This site on an Fe-S oxidoreductase from Pseudomonadota poses a mixed chemical problem. Exposed loop backbone needs hydrogen-bond partners, while the hydrophobic patches beside it lie among charged side chains. A binder has to cover the greasy parts without stranding the polar ones.

Target sequence: MNNTAKLAKIDALLSGLPTFQCKEGCYDCCGPVQLSRLEYMRCIQASGRTAKDIKRQMQNNLKQGIYTCPLLDVETKQCAVYAVRPAICRLFGVVKGELLCPHGYAPESAALLSDEQAREILRKVEELGK

Starting nanobody (VHH): EVQLVESGGGLVQPGGSLRLSCAASGRDLSLSPMAWYRQAPGKGRELVAGITSFEVDEYADSVKGRFTISRDNAKNTLYLQMNSLRPEDTAVYYCAAPDGYYIYTGRPKESDYDYWGQGTLVTVSS

All structures and binding effects here are computed, not measured. Numbering runs sequentially along each chain and follows no antibody scheme. Every mutation is in the binder.

## Mutant 1: position 103

The change is Ile103→Lys in CDR3, and the predicted hold on the target is much tighter than the starting design's. Isoleucine rests against target Val33 and Ile88, whereas lysine reaches target Phe92. A long, flexible chain with a charged tip may suit this spot, though that contact hardly explains so large a gain. This becomes the running best.

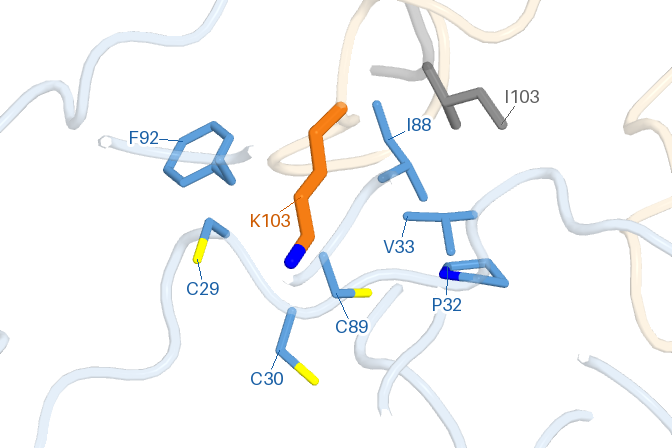
Ile103→Lys, with the old side chain gray, the new one orange and target residues, including Val33, Ile88 and Phe92, blue. In every panel, a dashed line is a polar contact in that particular model; only those that persist from model to model count as bonds in the text.

## Mutant 2: positions 54 and 107

Phe54→Trp in CDR2 with Arg107→Ile in CDR3 greatly weakens predicted binding. Tryptophan keeps most of phenylalanine's hydrophobic neighbours and adds a hydrogen bond to the target's Val33 backbone, while position 107 stays against target Tyr67. However, CDR1 loses its bonds to target Gln34 and Glu126, perhaps because the larger ring changes how the binder sits. Neither mutation is kept.

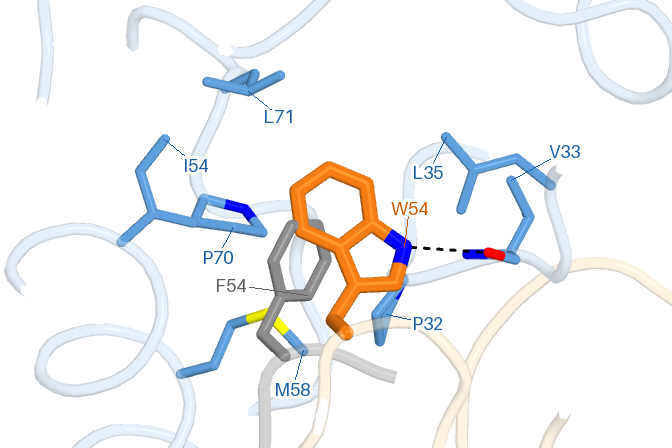
Phe54→Trp among target Pro32, Leu35, Ile54, Met58 and Pro70.

## Mutant 3: positions 52 and 104

Predicted affinity after Thr52→Asn in CDR2 and Tyr104→Ser in CDR3 is improved. Position 52 gives up its packing against target Tyr67, and position 104 only grazes the target before and after. The benefit may be indirect, since binder Lys103 now hydrogen-bonds to the target's Cys29 backbone and contacts its Cys89, although binder Ser53 loses a hydrogen bond. Both mutations join the running best.

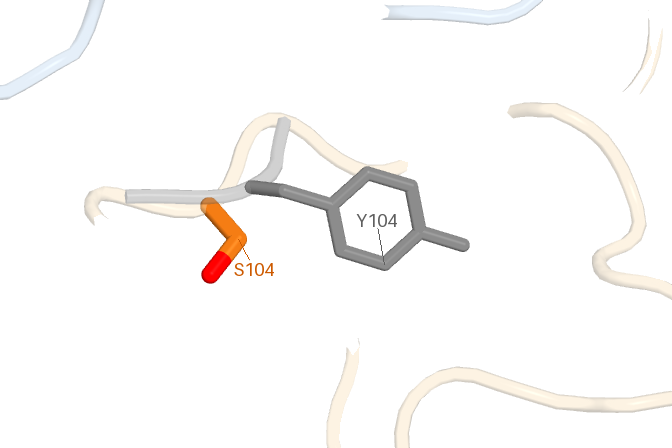
Tyr104→Ser, with no target residue near enough to draw.

## Mutant 4: position 103

With Lys103→Leu, the modelled hold is much looser. Leucine's side chain cannot donate lysine's hydrogen bond to target Cys29. The binder shifts, placing Leu103 against target Leu35, Tyr40 and Pro70 and breaking the salt bridge to target Glu126. Lysine's polar tip may therefore help set the pose, and it stays.

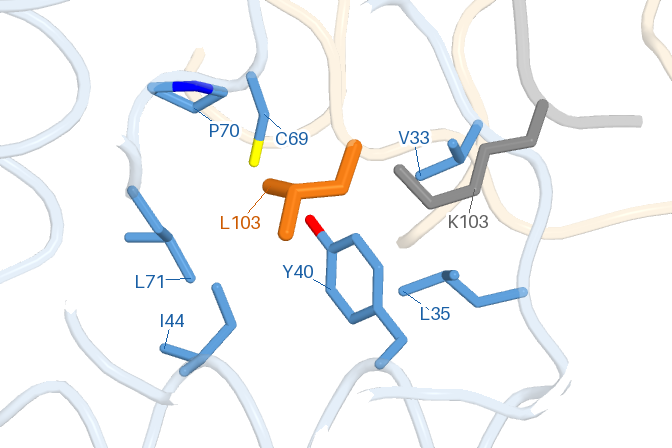
Lys103→Leu near target Leu35, Tyr40 and Pro70, with the old binder laid onto the new pose.

## Mutant 5: positions 27 and 104

Arg27→Lys in CDR1 with Ser104→Pro leaves predicted binding about as it is. Lysine preserves the salt bridge to target Glu126, suggesting that either cation serves. Proline adds packing against target Gly31, Pro32 and Val33, but the pair brings no net gain and is dropped.

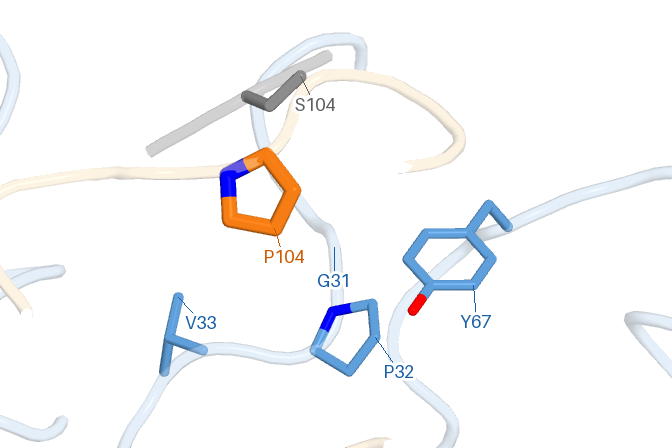
Ser104→Pro beside target Gly31, Pro32 and Val33.

## Mutant 6: positions 102 and 103

Expected affinity after Tyr102→Gly and Lys103→Arg is essentially unchanged. The tyrosine only skims the target, so its ring is probably dispensable. Arginine reproduces lysine's hydrogen bond to target Cys29 and most of its packing. The running best stands.

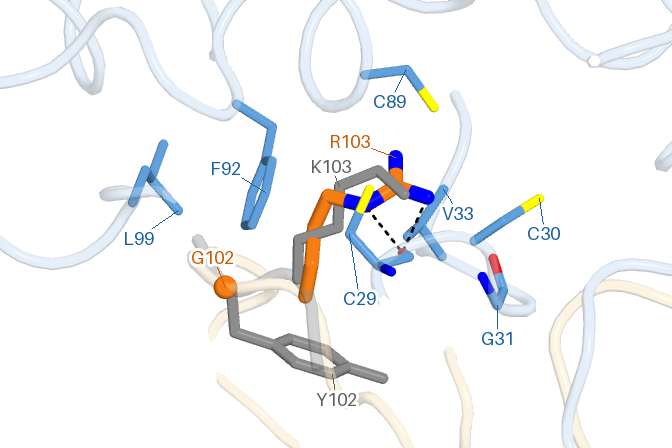
Lys103→Arg and Tyr102→Gly with target Cys29, Val33, Phe92 and Leu99.

## Mutant 7: positions 52 and 55

The changes are Asn52→Leu and Glu55→Ser in CDR2, and the computed hold is much looser. Leucine gains packing against target Leu62 and Tyr67. Serine keeps the backbone hydrogen bond to target Lys55 but loses glutamate's packing and complementary charge, and binder Phe54 comes off target Pro32. Either mutation could be responsible, and neither is kept.

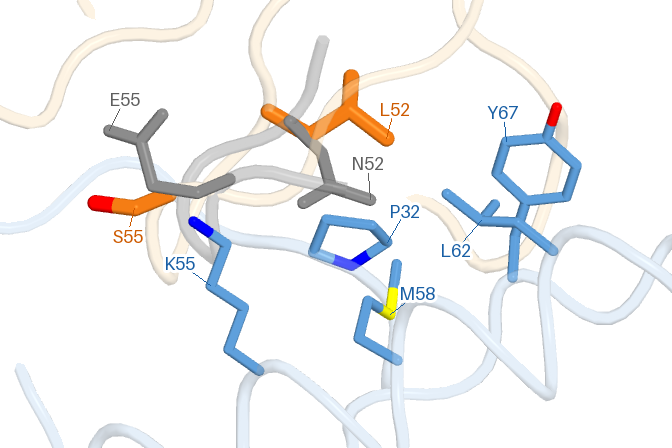
Asn52→Leu and Glu55→Ser near target Lys55, Leu62 and Tyr67.

## Mutant 8: positions 32, 103 and 105

Ser32→Asn in CDR1, together with Lys103→Arg and Thr105→Gly, strengthens predicted binding. Asparagine, like serine, hydrogen-bonds to target Gln34. Arginine lies against target Cys29, Val33, Cys89 and Phe92, despite the like charge of target Arg85 nearby.

Where threonine simply leans on target Asp28, glycine makes backbone-to-backbone hydrogen bonds with it and Cys29, and binder Ser104 pairs likewise with target Gly31. Glycine's flexibility plausibly lets the two loops align. All three mutations enter the running best.

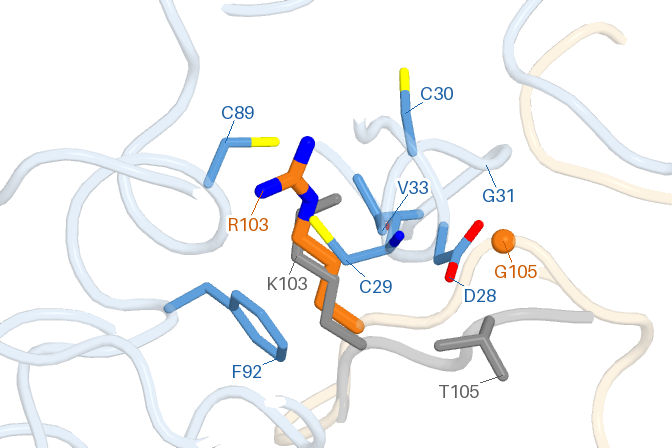
Lys103→Arg and Thr105→Gly with target Asp28, Cys29, Gly31 and Phe92.

## Mutant 9: position 100

Predicted affinity after Gly100→Leu in CDR3 is about the same. The backbone bond to target Gln34 survives, and leucine reaches target Leu122. Binder Asn32, Ser104 and Gly105 each lose a hydrogen bond, which may cancel the added packing. Glycine stays.

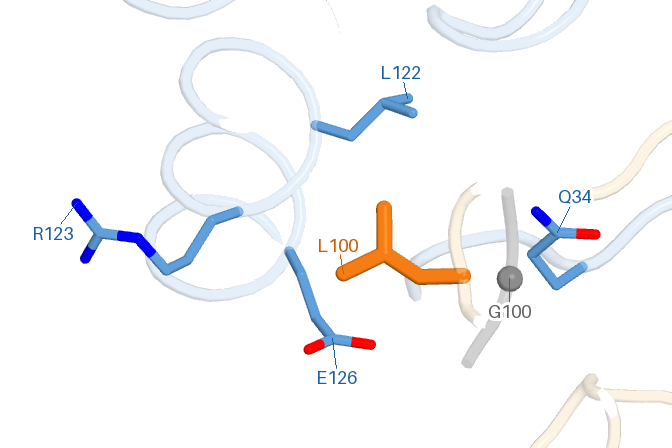
Gly100→Leu near target Gln34 and Leu122.

## Mutant 10: positions 52 and 101

With Asn52→Met and Tyr101→Gln, the predicted hold is much looser. Methionine trades target Pro32 for Leu62. In CDR3, tyrosine covers a broad target patch including Leu99, Ala118, Arg119 and Leu122, and hydrogen-bonds to its Asp115, whereas glutamine merely brushes target Gln34. Uncovering that patch is a likely cost, though it is not isolated here. Both are dropped.

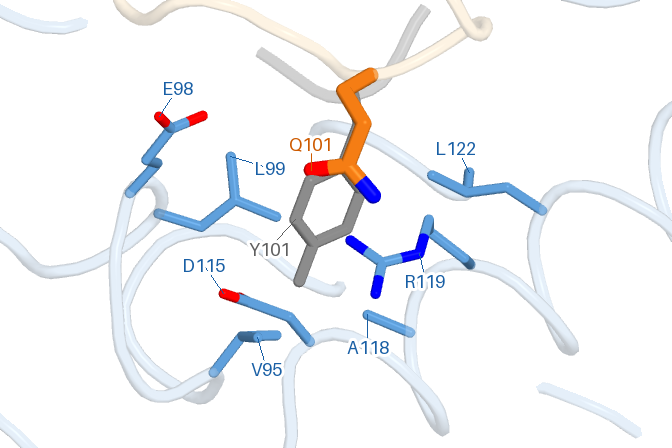
Tyr101→Gln with target Leu99, Asp115, Arg119 and Leu122.

## Mutant 11: positions 55, 101 and 106

Combining Glu55→Arg, Tyr101→Trp and Gly106→Ile greatly weakens predicted binding. No reliable pose emerges, so there are no new contacts to interpret. Arginine might repel target Lys55, tryptophan lacks the hydroxyl that can bond to target Asp115, and isoleucine could restrict CDR3, but these are guesses. The running best stands.

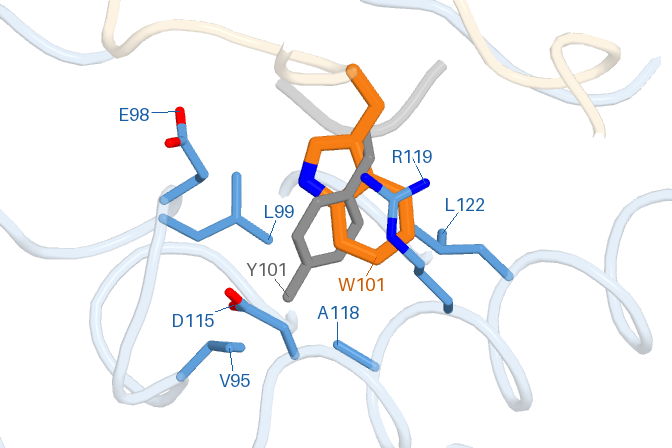
Tyr101→Trp, shown with target Leu99, Asp115 and Arg119.

## Mutant 12: positions 32 and 105

Computed affinity after the reversions Asn32→Ser and Gly105→Thr is reduced. Serine touches target Gln34 without a hydrogen bond, and threonine rests on target Cys29 as the backbone pairing between the loops disappears. Arg103 alone thus seems insufficient for mutant 8's gain. Asn32 and Gly105 remain.

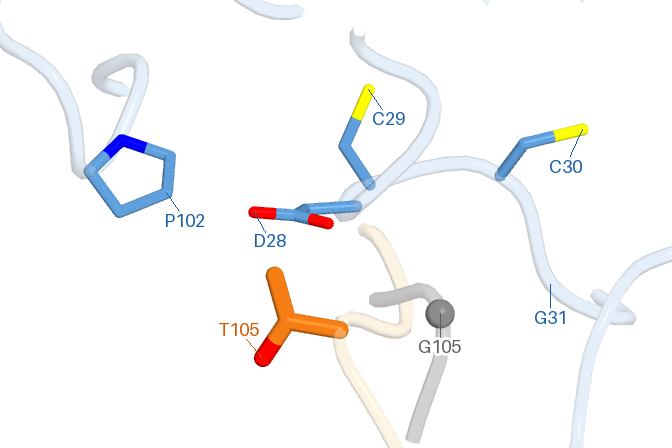
Gly105→Thr beside target Asp28, Cys29 and Gly31.

## Mutant 13: positions 52 and 53

The changes are Asn52→Asp and Ser53→Leu, and the modelled hold is looser. Aspartate retains only a glancing contact with target Pro32. Leucine swaps serine's hydrogen bond to the target's Val33 backbone for broader packing, while neighbouring binder Phe54 loses target Cys69 and Leu71, possibly through crowding. The salt bridge to target Glu126 also goes. Neither mutation is kept.

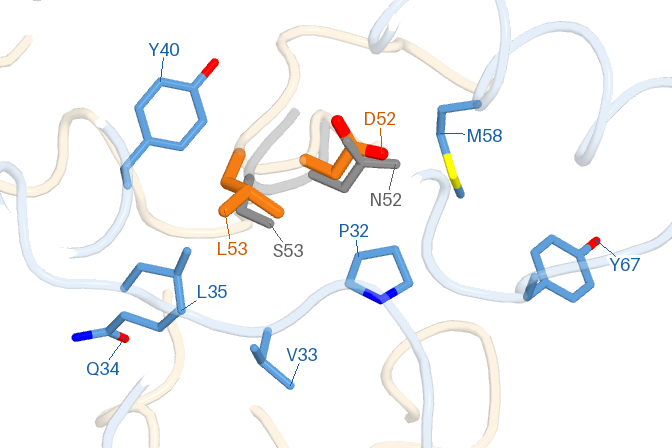
Ser53→Leu and Asn52→Asp near target Pro32, Val33, Leu35 and Tyr40.

## Mutant 14: positions 33, 100 and 101

Pro33→Arg in CDR1, with Gly100→Pro and Tyr101→Leu, leaves predicted binding roughly level. Position 33 stops packing against target Gln34, but position 100 keeps its backbone bond there. Leucine still covers target Leu99, Asp115, Ala118 and Arg119, suggesting that coverage matters more than aromaticity. The running best is unchanged.

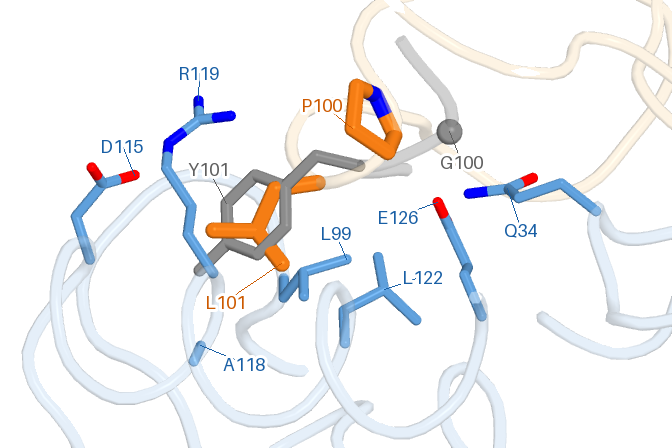
Tyr101→Leu and Gly100→Pro with target Gln34, Leu99, Ala118 and Arg119.

## Mutant 15: position 103

Predicted affinity after Arg103→Lys is reduced. Lysine only skirts target Phe92, Glu98 and Leu99, and binder Asn32, Ser104 and Gly105 each lose a hydrogen bond. The two cations look interchangeable in mutant 6, so arginine's advantage probably depends on the surrounding residues. Arginine stays.

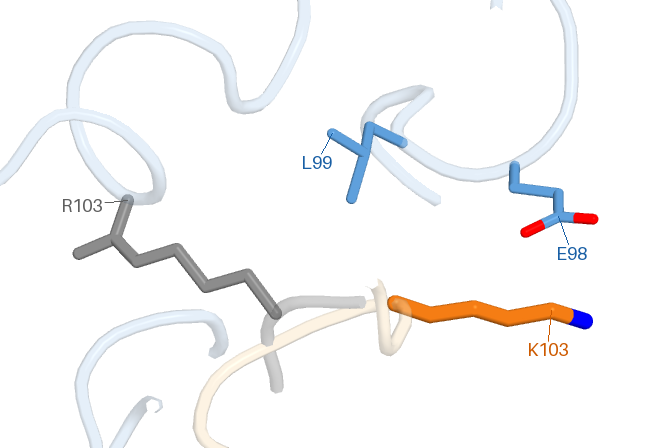
Arg103→Lys near target Glu98 and Leu99, with the old binder laid onto the new pose.

## Mutant 16: positions 33, 101 and 104

With Pro33→Gly, Tyr101→Arg and Ser104→Gly, the expected hold is looser. Arg101 leaves tyrosine's patch for a salt bridge with target Glu126, and binder Tyr102 partly fills the vacancy. Gly33 loses packing against target Gln34, and Gly104 loses the backbone bond to target Gly31. These losses apparently outweigh the gains, and none of the three is kept.

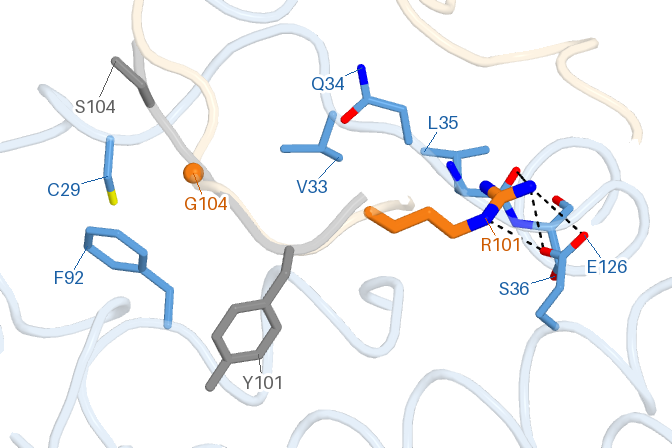
Tyr101→Arg and Ser104→Gly with target Cys29, Gln34, Leu35 and Glu126.

## What the target wants

The best design overall is mutant 8, predicted to bind far better than the start. It carries Ser32→Asn, Thr52→Asn, Ile103→Arg, Tyr104→Ser and Thr105→Gly.

Final sequence: EVQLVESGGGLVQPGGSLRLSCAASGRDLSLNPMAWYRQAPGKGRELVAGINSFEVDEYADSVKGRFTISRDNAKNTLYLQMNSLRPEDTAVYYCAAPDGYYRSGGRPKESDYDYWGQGTLVTVSS

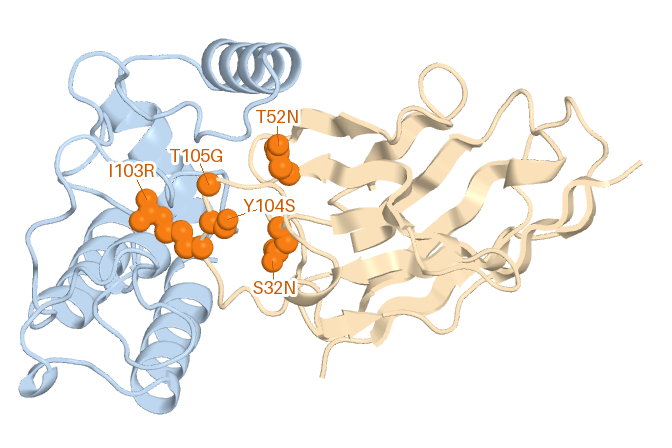
The final complex, with the target pale blue, the binder pale orange and side chains that differ from the start as orange spheres.

The predictions favor a long cation at binder position 103, against target Cys29 and Phe92, with arginine preferred once Asn32 and Gly105 are present. They also favor small residues at 104 and 105, whose backbone pairs with the target loop from Asp28 to Gly31. Position 101 appears to need tyrosine or a hydrophobe such as leucine over the patch around target Ala118.

In CDR2, the favored arrangement has small polar residues at 52 and 53, Phe54 against target Tyr40 and Pro70, and Glu55 and Val56 along the helix bearing target Lys55. CDR1 supplies a hydrogen bond from position 32 to target Gln34 and a cation at 27 for target Glu126.

The clearest thing to avoid is a branched hydrophobe at 103. Bulkier residues at 52 to 54, replacements for Glu55, and glutamine, arginine or tryptophan at 101 are also disfavored, though each appears only alongside other mutations. In these models, extra packing brings no gain when it comes at the expense of several existing polar contacts.